The target was the thioredoxin-like protein Clot from Oryza sativa subsp. japonica.

Target sequence: MTVEKVDATVADFDAHFDKLFAAGDDAEGKVKLLLFLADRDASSNQTWCPDCNVAEPVIYDRVEAAAKGKEKDVVLLRAYVGDKPTWRDPAHPWRADPRFRLTGVPTLIRWENGAAAARLGDDEAHLADKVDAVVNAAN

Starting minibinder sequence: NLVAELARELEAAARESPELAYEVAVRVYRRIEAKRAAEGLSDLDIRREFTRVLKEVARRFRAEGLGEEFRPIYIAIGNRVEDEVIFPQ

The two are predicted to dock like this:
Amino acid sequence: MTVEKVDATVADFDAHFDKLFAAGDDAEGKVKLLLFLADRDASSNQTWCPDCNVAEPVIYDRVEAAAKGKEKDVVLLRAYVGDKPTWRDPAHPWRADPRFRLTGVPTLIRWENGAAAARLGDDEAHLADKVDAVVNAAN
Amino acid sequence: NLVAELARELEAAARESPELAYEVAVRVYRRIEAKRAAEGLSDLDIRREFTRVLKEVARRFRAEGLGEEFRPIYIAIGNRVEDEVIFPQ
Repeated sequence: MTVEKVDATVADFDAHFDKLFAAGDDAEGKVKLLLFLADRDASSNQTWCPDCNVAEPVIYDRVEAAAKGKEKDVVLLRAYVGDKPTWRDPAHPWRADPRFRLTGVPTLIRWENGAAAARLGDDEAHLADKVDAVVNAAN
Repeated sequence: NLVAELARELEAAARESPELAYEVAVRVYRRIEAKRAAEGLSDLDIRREFTRVLKEVARRFRAEGLGEEFRPIYIAIGNRVEDEVIFPQ
């Protein structure tokens, strides 16, 4: 049982997303997760977003527990939205993108059958029980 | 139902003008801050609740088909409150 973590920026996101989240891959029983995050400071392991910094360790802990305890393969695509000025631009591509329509970071999405099956916004992504519900949504 | 009440106030202001919307947004933040600080909640929790108000305003405009038109407005107001009130300097 594995967690495959892939990092993407706005520039290369579509290539990673198309490869990892192709509609046919849903039949393989993998749990497919998108995690939209603020960019990290080059001099630290922290993002510019306090909510992201609080949520990340909780999310990774619950994802690892689900992979281990449920014997599921997990794909986690971490999509970095850019620096603070880039994210603050209302024309940011993922704010307008009909697949995601982001309103904040962090955002955690479970991807199933070509659509967002569940999501947690920046106000809930730090709550372990909510993360468990997204990751373990099926029986 | 504080978030819904405050979102209605901010939405009404945004329909009037960006300047009134900013003034109302500052009052919304201060009301959340006063209530939740008295309850012992953190600065981050207070910011999250303010963000929920902004998201509810966005949702209300989107429900009327005005989401794209007003998205720059409520994003700018939120950023301004963050820069001038929440984290000044």

All structures and effects on binding were computed rather than measured, and may be mistaken.

## Variant 1: R48H/N79Q

The model suggested that R48H/N79Q left affinity lower than that of the starting sequence. Binder Arg48 had formed a salt bridge with target Asp51 and a hydrogen bond to His126, while binder Asn79 had hydrogen-bonded to target Arg88. Histidine is shorter than arginine and mostly neutral, and glutamine is longer than asparagine, so either site may have been disturbed. The variant could not be placed reliably, however, and the starting sequence remained the parent.

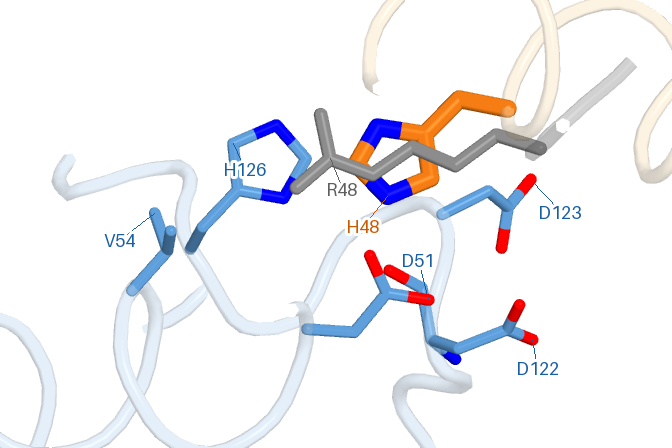
R48H near target Asp51, Asp123 and His126, with the old side chain in gray, the new one in orange and target residues in blue. In every panel, a dashed line is a polar contact in that particular model; the description keeps to bonds found in a majority of the models.

## Variant 2: N79D/D83Q

With N79D/D83Q, the binder was predicted to hold the target far less firmly. In the parent sequence, Asn79 and Asp83 both engaged target Arg88, through a hydrogen bond and a salt bridge respectively. Moving the negative charge one helical turn may have spoiled this arrangement, although no dependable binding geometry emerged to confirm it.

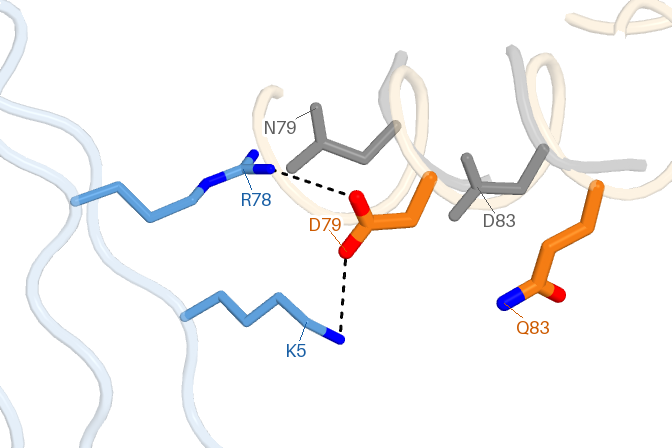
N79D/D83Q with target Lys5 and Arg78, the old binder overlaid on the new pose.

## Variant 3: R48H/I75V

Introducing R48H/I75V gave much tighter predicted binding, and this variant became the parent sequence. Binder His48 replaced the salt bridge to target Asp51 with a hydrogen bond, bonded to the backbone of Asp122, and rested against Asp123 instead of His126. Binder Val75, though smaller than isoleucine, kept target Pro90 and Arg95 and also reached Arg88, perhaps because its helix could sit closer. Neither change could be credited alone.

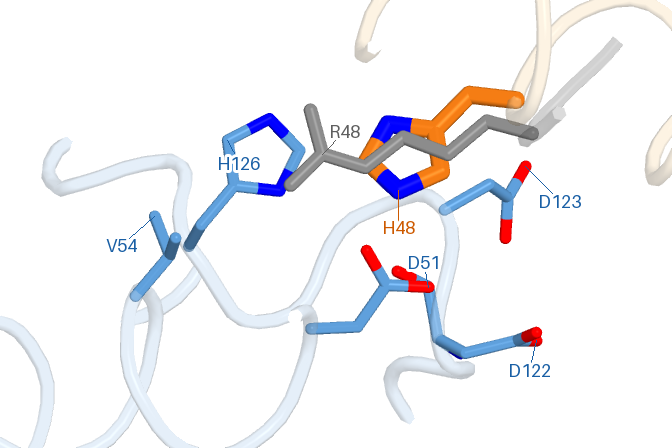
R48H beside target Asp51, Asp122, Asp123 and His126.

## Variant 4: H48R/R71H

With H48R/R71H, the binder likely ranked below the parent sequence in predicted affinity. Binder Arg48 recovered the salt bridge to target Asp51 but gave up the backbone bond to Asp122. Binder His71 retained arginine's hydrogen bond to the target Pro90 backbone but no longer reached Ala96, and binder Pro72 left target Pro90. These losses may have outweighed the restored charge pair.

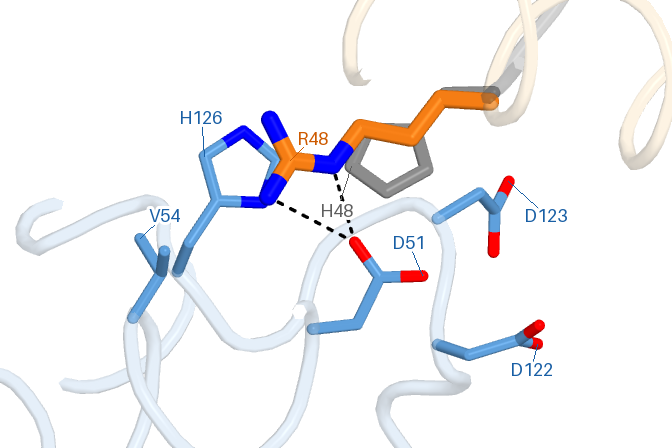
H48R with target Asp51, Val54, Asp122, Asp123 and His126.

## Variant 5: H48R/F87E

According to the model, H48R/F87E probably lowered affinity. Binder Arg48 again exchanged the backbone bond to target Asp122 for a salt bridge with Asp51 and contact with His126. In the binder's terminal loop, Phe87 had only grazed target Pro50, and Glu87 found no lasting partner. The loss of salt bridges from binder Arg47 to target Asp51 and from binder Lys55 to target Asp123 may have contributed.

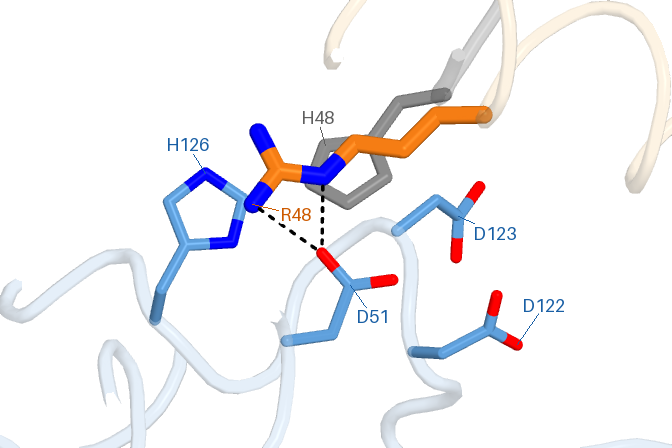
H48R among target Asp51, Asp122, Asp123 and His126.

## Variant 6: R71F/N79L

The binder with R71F/N79L was a weaker predicted hit than the parent sequence. Binder Phe71 lay against target Arg95, Arg101 and Thr103, and binder Leu79 against target Arg88 and Pro90. Neither side chain could supply the former hydrogen bonds to the target's Pro90 backbone and Arg88, and binder Lys55 lost its salt bridge to target Asp122. The added packing apparently did not compensate in this background.

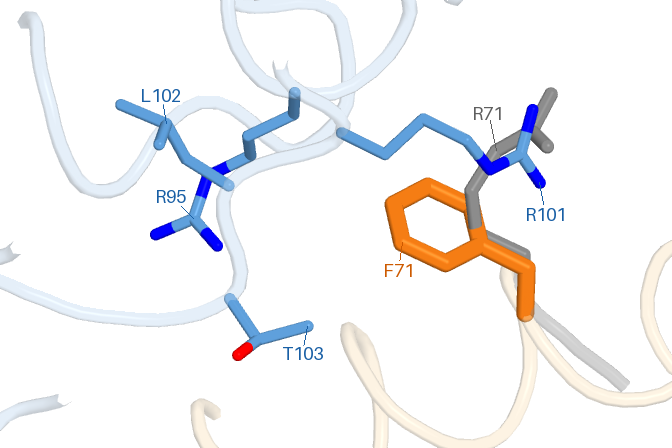
R71F near target Arg95, Arg101, Leu102 and Thr103, the old binder overlaid on the new pose.

## Variant 7: H48S/E82W

The model suggested that H48S/E82W left affinity far lower than before. Serine was probably too short to span target Asp51 and Asp122 as binder His48 had, and tryptophan could not replace the salt bridge from binder Glu82 to target Arg88. The modelled complex was too uncertain to reveal any new contacts.

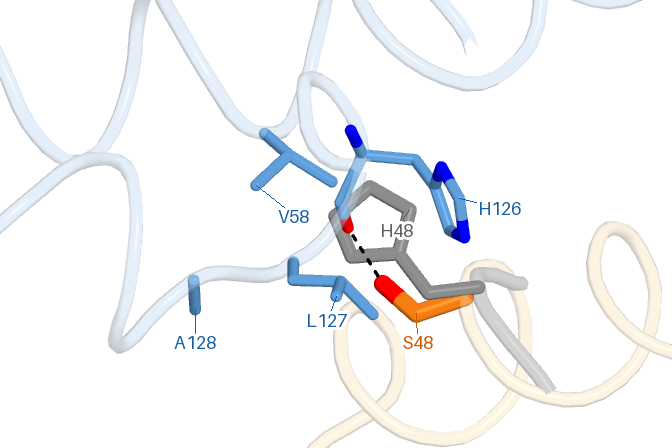
H48S with target Val58, His126, Leu127 and Ala128, the old binder overlaid on the new pose.

## Variant 8: Y74R/F87E

With Y74R/F87E, the binder was predicted to hold the target more firmly, and both changes entered the parent sequence. Binder Arg74 leaned on target Thr103, as tyrosine had. Binder Glu87 now formed a salt bridge with target Lys84, plausibly a better use of the position than phenylalanine's marginal contact with target Pro50. That bridge had been absent in variant 5, so it seemed to depend on the surrounding sequence.

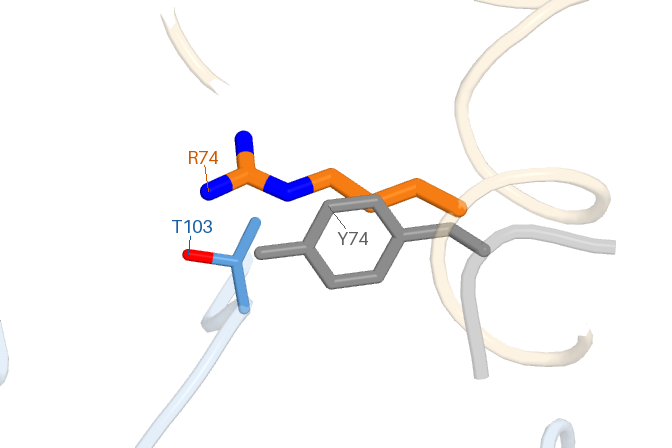
Y74R next to target Thr103.

## Variant 9: R71H/V75I

Introducing R71H/V75I gave much looser predicted binding. In the parent sequence, Arg71 hydrogen-bonded to the backbone of target Arg95, despite lying near the like charge of Arg101, and binder Val75 fitted against target Pro90 and Arg95. The variant had no trustworthy docking arrangement, so contacts could not explain the size of the decline.

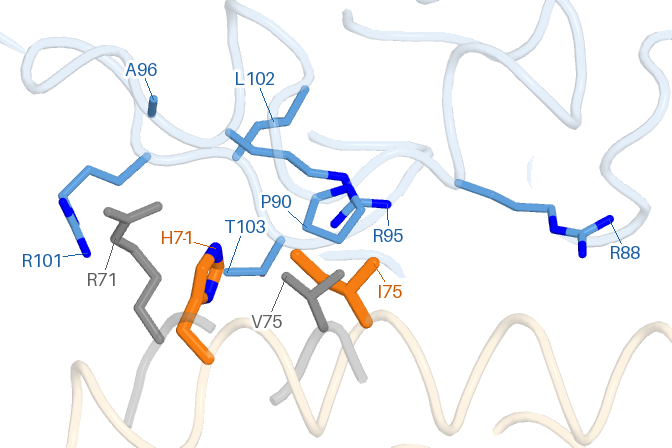
R71H/V75I with target Arg88, Pro90, Arg95 and Arg101.

## Variant 10: H48R/V75I

With H48R/V75I, the binder likely ranked alongside the parent sequence in predicted affinity, and the parent was kept. Binder Arg48 traded hydrogen bonds to target Asp51 and Asp122 for a salt bridge with Asp51, while binder Ile75 met target Pro90 and Arg95 just as valine had. This reversed variant 3 at no evident cost, suggesting that the value of that pair depended on its background.

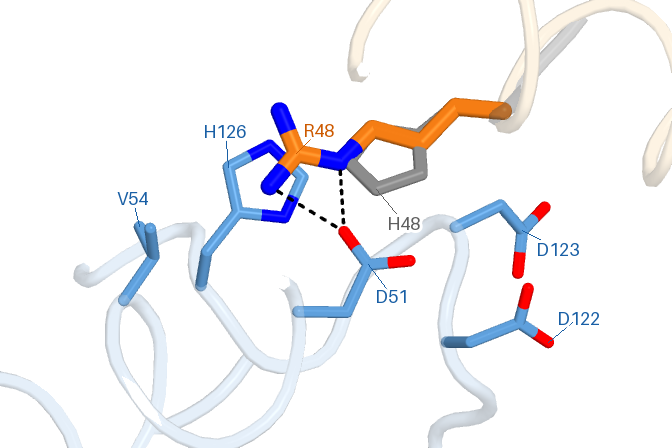
H48R alongside target Asp51, Asp122, Asp123 and His126.

## Variant 11: L44G/R74H

According to the model, L44G/R74H probably did not alter affinity, and it was not adopted. Glycine removed the contacts of binder Leu44 with target Pro50, Asp51 and Val54, while binder His74 stayed against target Thr103. Either the leucine contributed little, or new hydrogen bonds from binder Arg52 and Arg71 to the target backbone offset its removal.

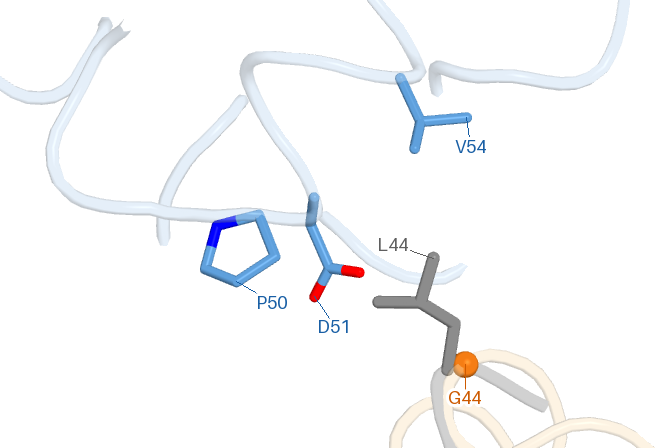
L44G near target Pro50, Asp51 and Val54.

## Variant 12: R71H/A76M

The binder with R71H/A76M was a stronger predicted hit and became the parent sequence. Binder His71 kept the backbone bond to target Arg95 and settled against Arg101, where arginine had brought positive charges together. Binder Met76 reached target Pro90, which alanine had not. Because R71H had also appeared in two losing variants, the methionine or the combination was a likelier cause than charge relief alone.

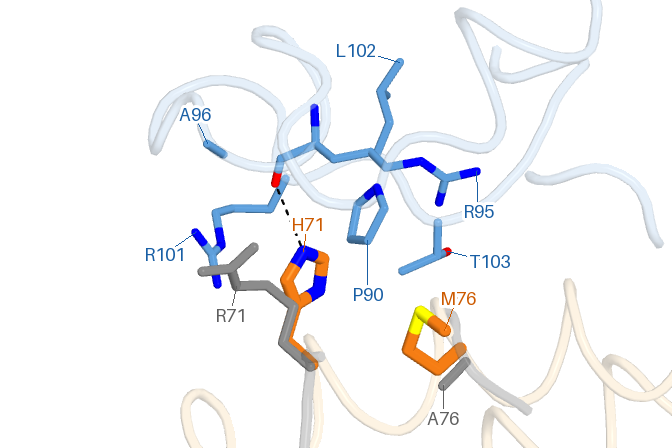
R71H/A76M with target Pro90, Arg95 and Arg101.

## Variant 13: H71E/M76L/E87S

The model suggested that H71E/M76L/E87S left affinity far lower than before. Despite the nearby positive charges, binder Glu71 only brushed target Arg95, Leu102 and Thr103, losing histidine's backbone bond and its contact with target Arg101. Binder Ser87 gave up the salt bridge to target Lys84. Since binder Leu76 still met target Pro90, the other two changes seemed the likelier causes.

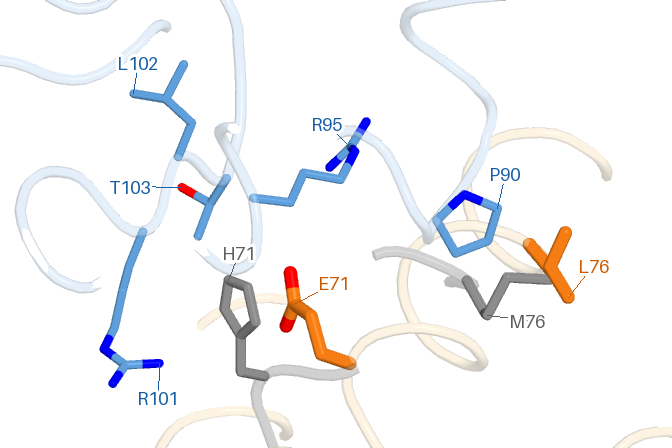
H71E/M76L with target Pro90, Arg95, Arg101 and Thr103.

## Variant 14: H48W/H71F/N79L

With H48W/H71F/N79L, the binder was predicted to hold the target about as firmly, and the parent sequence stood. Binder Trp48, which also has a ring NH, reproduced histidine's hydrogen bonds to target Asp51 and Asp122. Binder Phe71 and Leu79 surrendered hydrogen bonds to target Arg95 and Arg88 but extended their packing to Thr103 and Pro90, respectively. The exchanges appeared to balance.

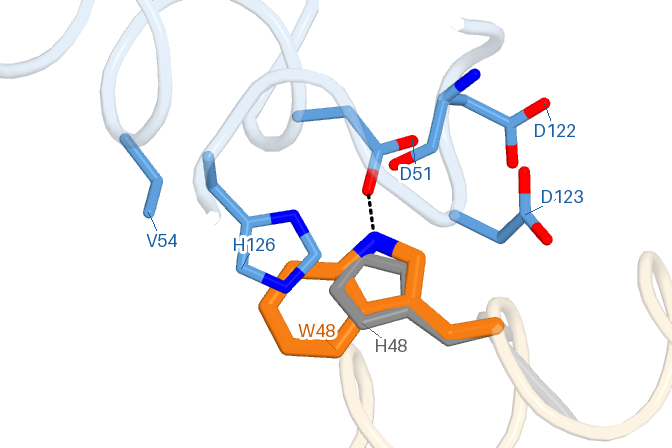
H48W beside target Asp51, Asp122, Asp123 and His126.

## Variant 15: H48N/V75Q

Introducing H48N/V75Q gave much looser predicted binding, and the binder sat differently on the target. Binder Asn48 left the acidic patch and hydrogen-bonded to target Gln46 and Asn53, while binder Gln75 made no persistent contact. A polar amide was probably ill suited to valine's place against the ring of target Pro90.

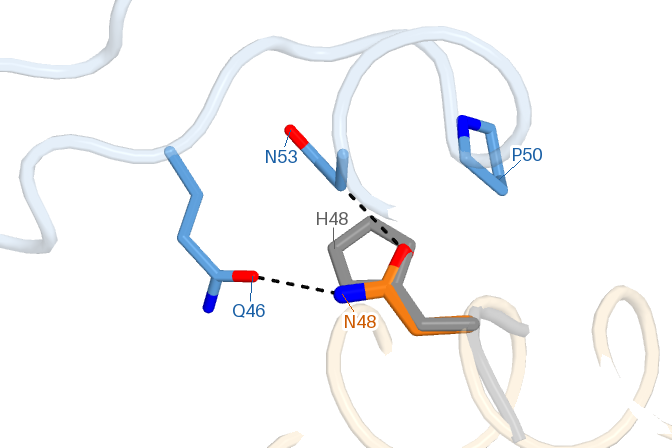
H48N with target Gln46, Pro50 and Asn53, the old binder overlaid on the new pose.

## Variant 16: H48R/H71F/N79I

With H48R/H71F/N79I, the binder likely ranked slightly above the parent sequence in predicted affinity, and the changes were retained. Binder Arg48 formed a salt bridge with target Asp51 in place of histidine's hydrogen bonds. Binder Phe71 covered target Arg95, Arg101 and Thr103, and binder Ile79 spanned target Arg88, Pro90 and Arg95, the last of which leucine had not reached. This broader packing may have just outweighed the hydrogen bonds given up.

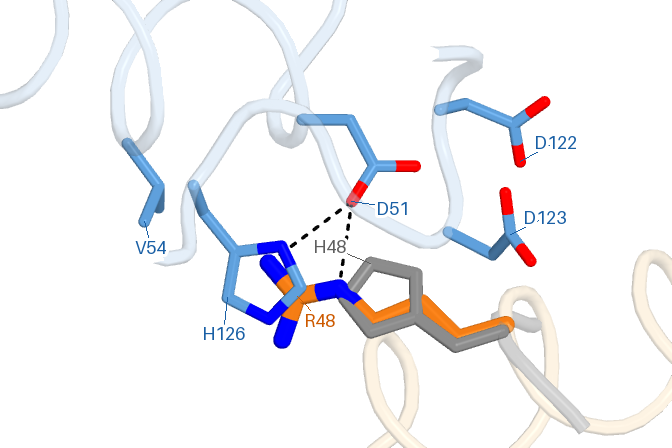
H48R near target Asp51, Asp122, Asp123 and His126.

## The resulting binder

Variant 16 was the best overall, with predicted binding far better than that of the starting sequence, from which it differed by R71F/Y74R/I75V/A76M/N79I/F87E.

Final sequence: NLVAELARELEAAARESPELAYEVAVRVYRRIEAKRAAEGLSDLDIRREFTRVLKEVARRFRAEGLGEEFFPIRVMIGIRVEDEVIEPQ

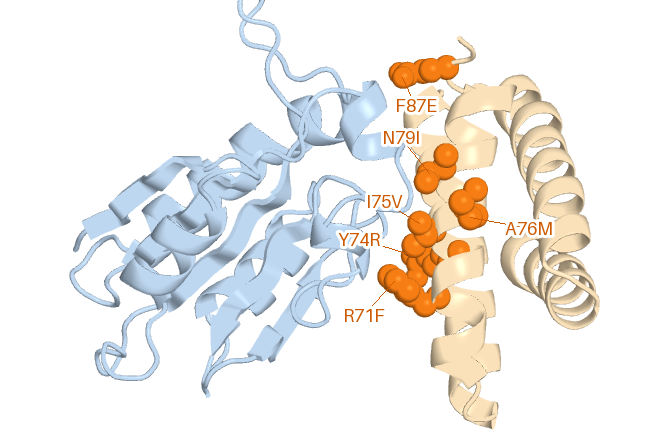
The final complex, with the target in pale blue, the binder in pale orange and side chains that differ from the start as orange spheres.

The predictions favored charge pairing on either side of a nonpolar patch. On the binder's third helix, Arg47, Arg48 and Lys55 complemented target Asp51, Asp123 and Glu124, while binder Thr51 hydrogen-bonded to target Asp122. Binder position 48 suited a sizeable hydrogen-bond donor, whether arginine, histidine or tryptophan. Acidic side chains at binder positions 68, 82, 83 and 87 answered target Arg101, Arg88 and Lys84. Around target Pro90 and Arg95, the favored fourth helix carried an aromatic ring at 71, valine at 75, methionine at 76 and isoleucine at 79, although a ring at 71 fared well only in variants that also had Met76.

Because the changes always came in groups, these preferences remained inferences. The predictions argued against short polar residues at binder position 48, glutamate at 71, glutamine at 75, aspartate or glutamine at 79, and removal of the acids facing target Lys84 and Arg88.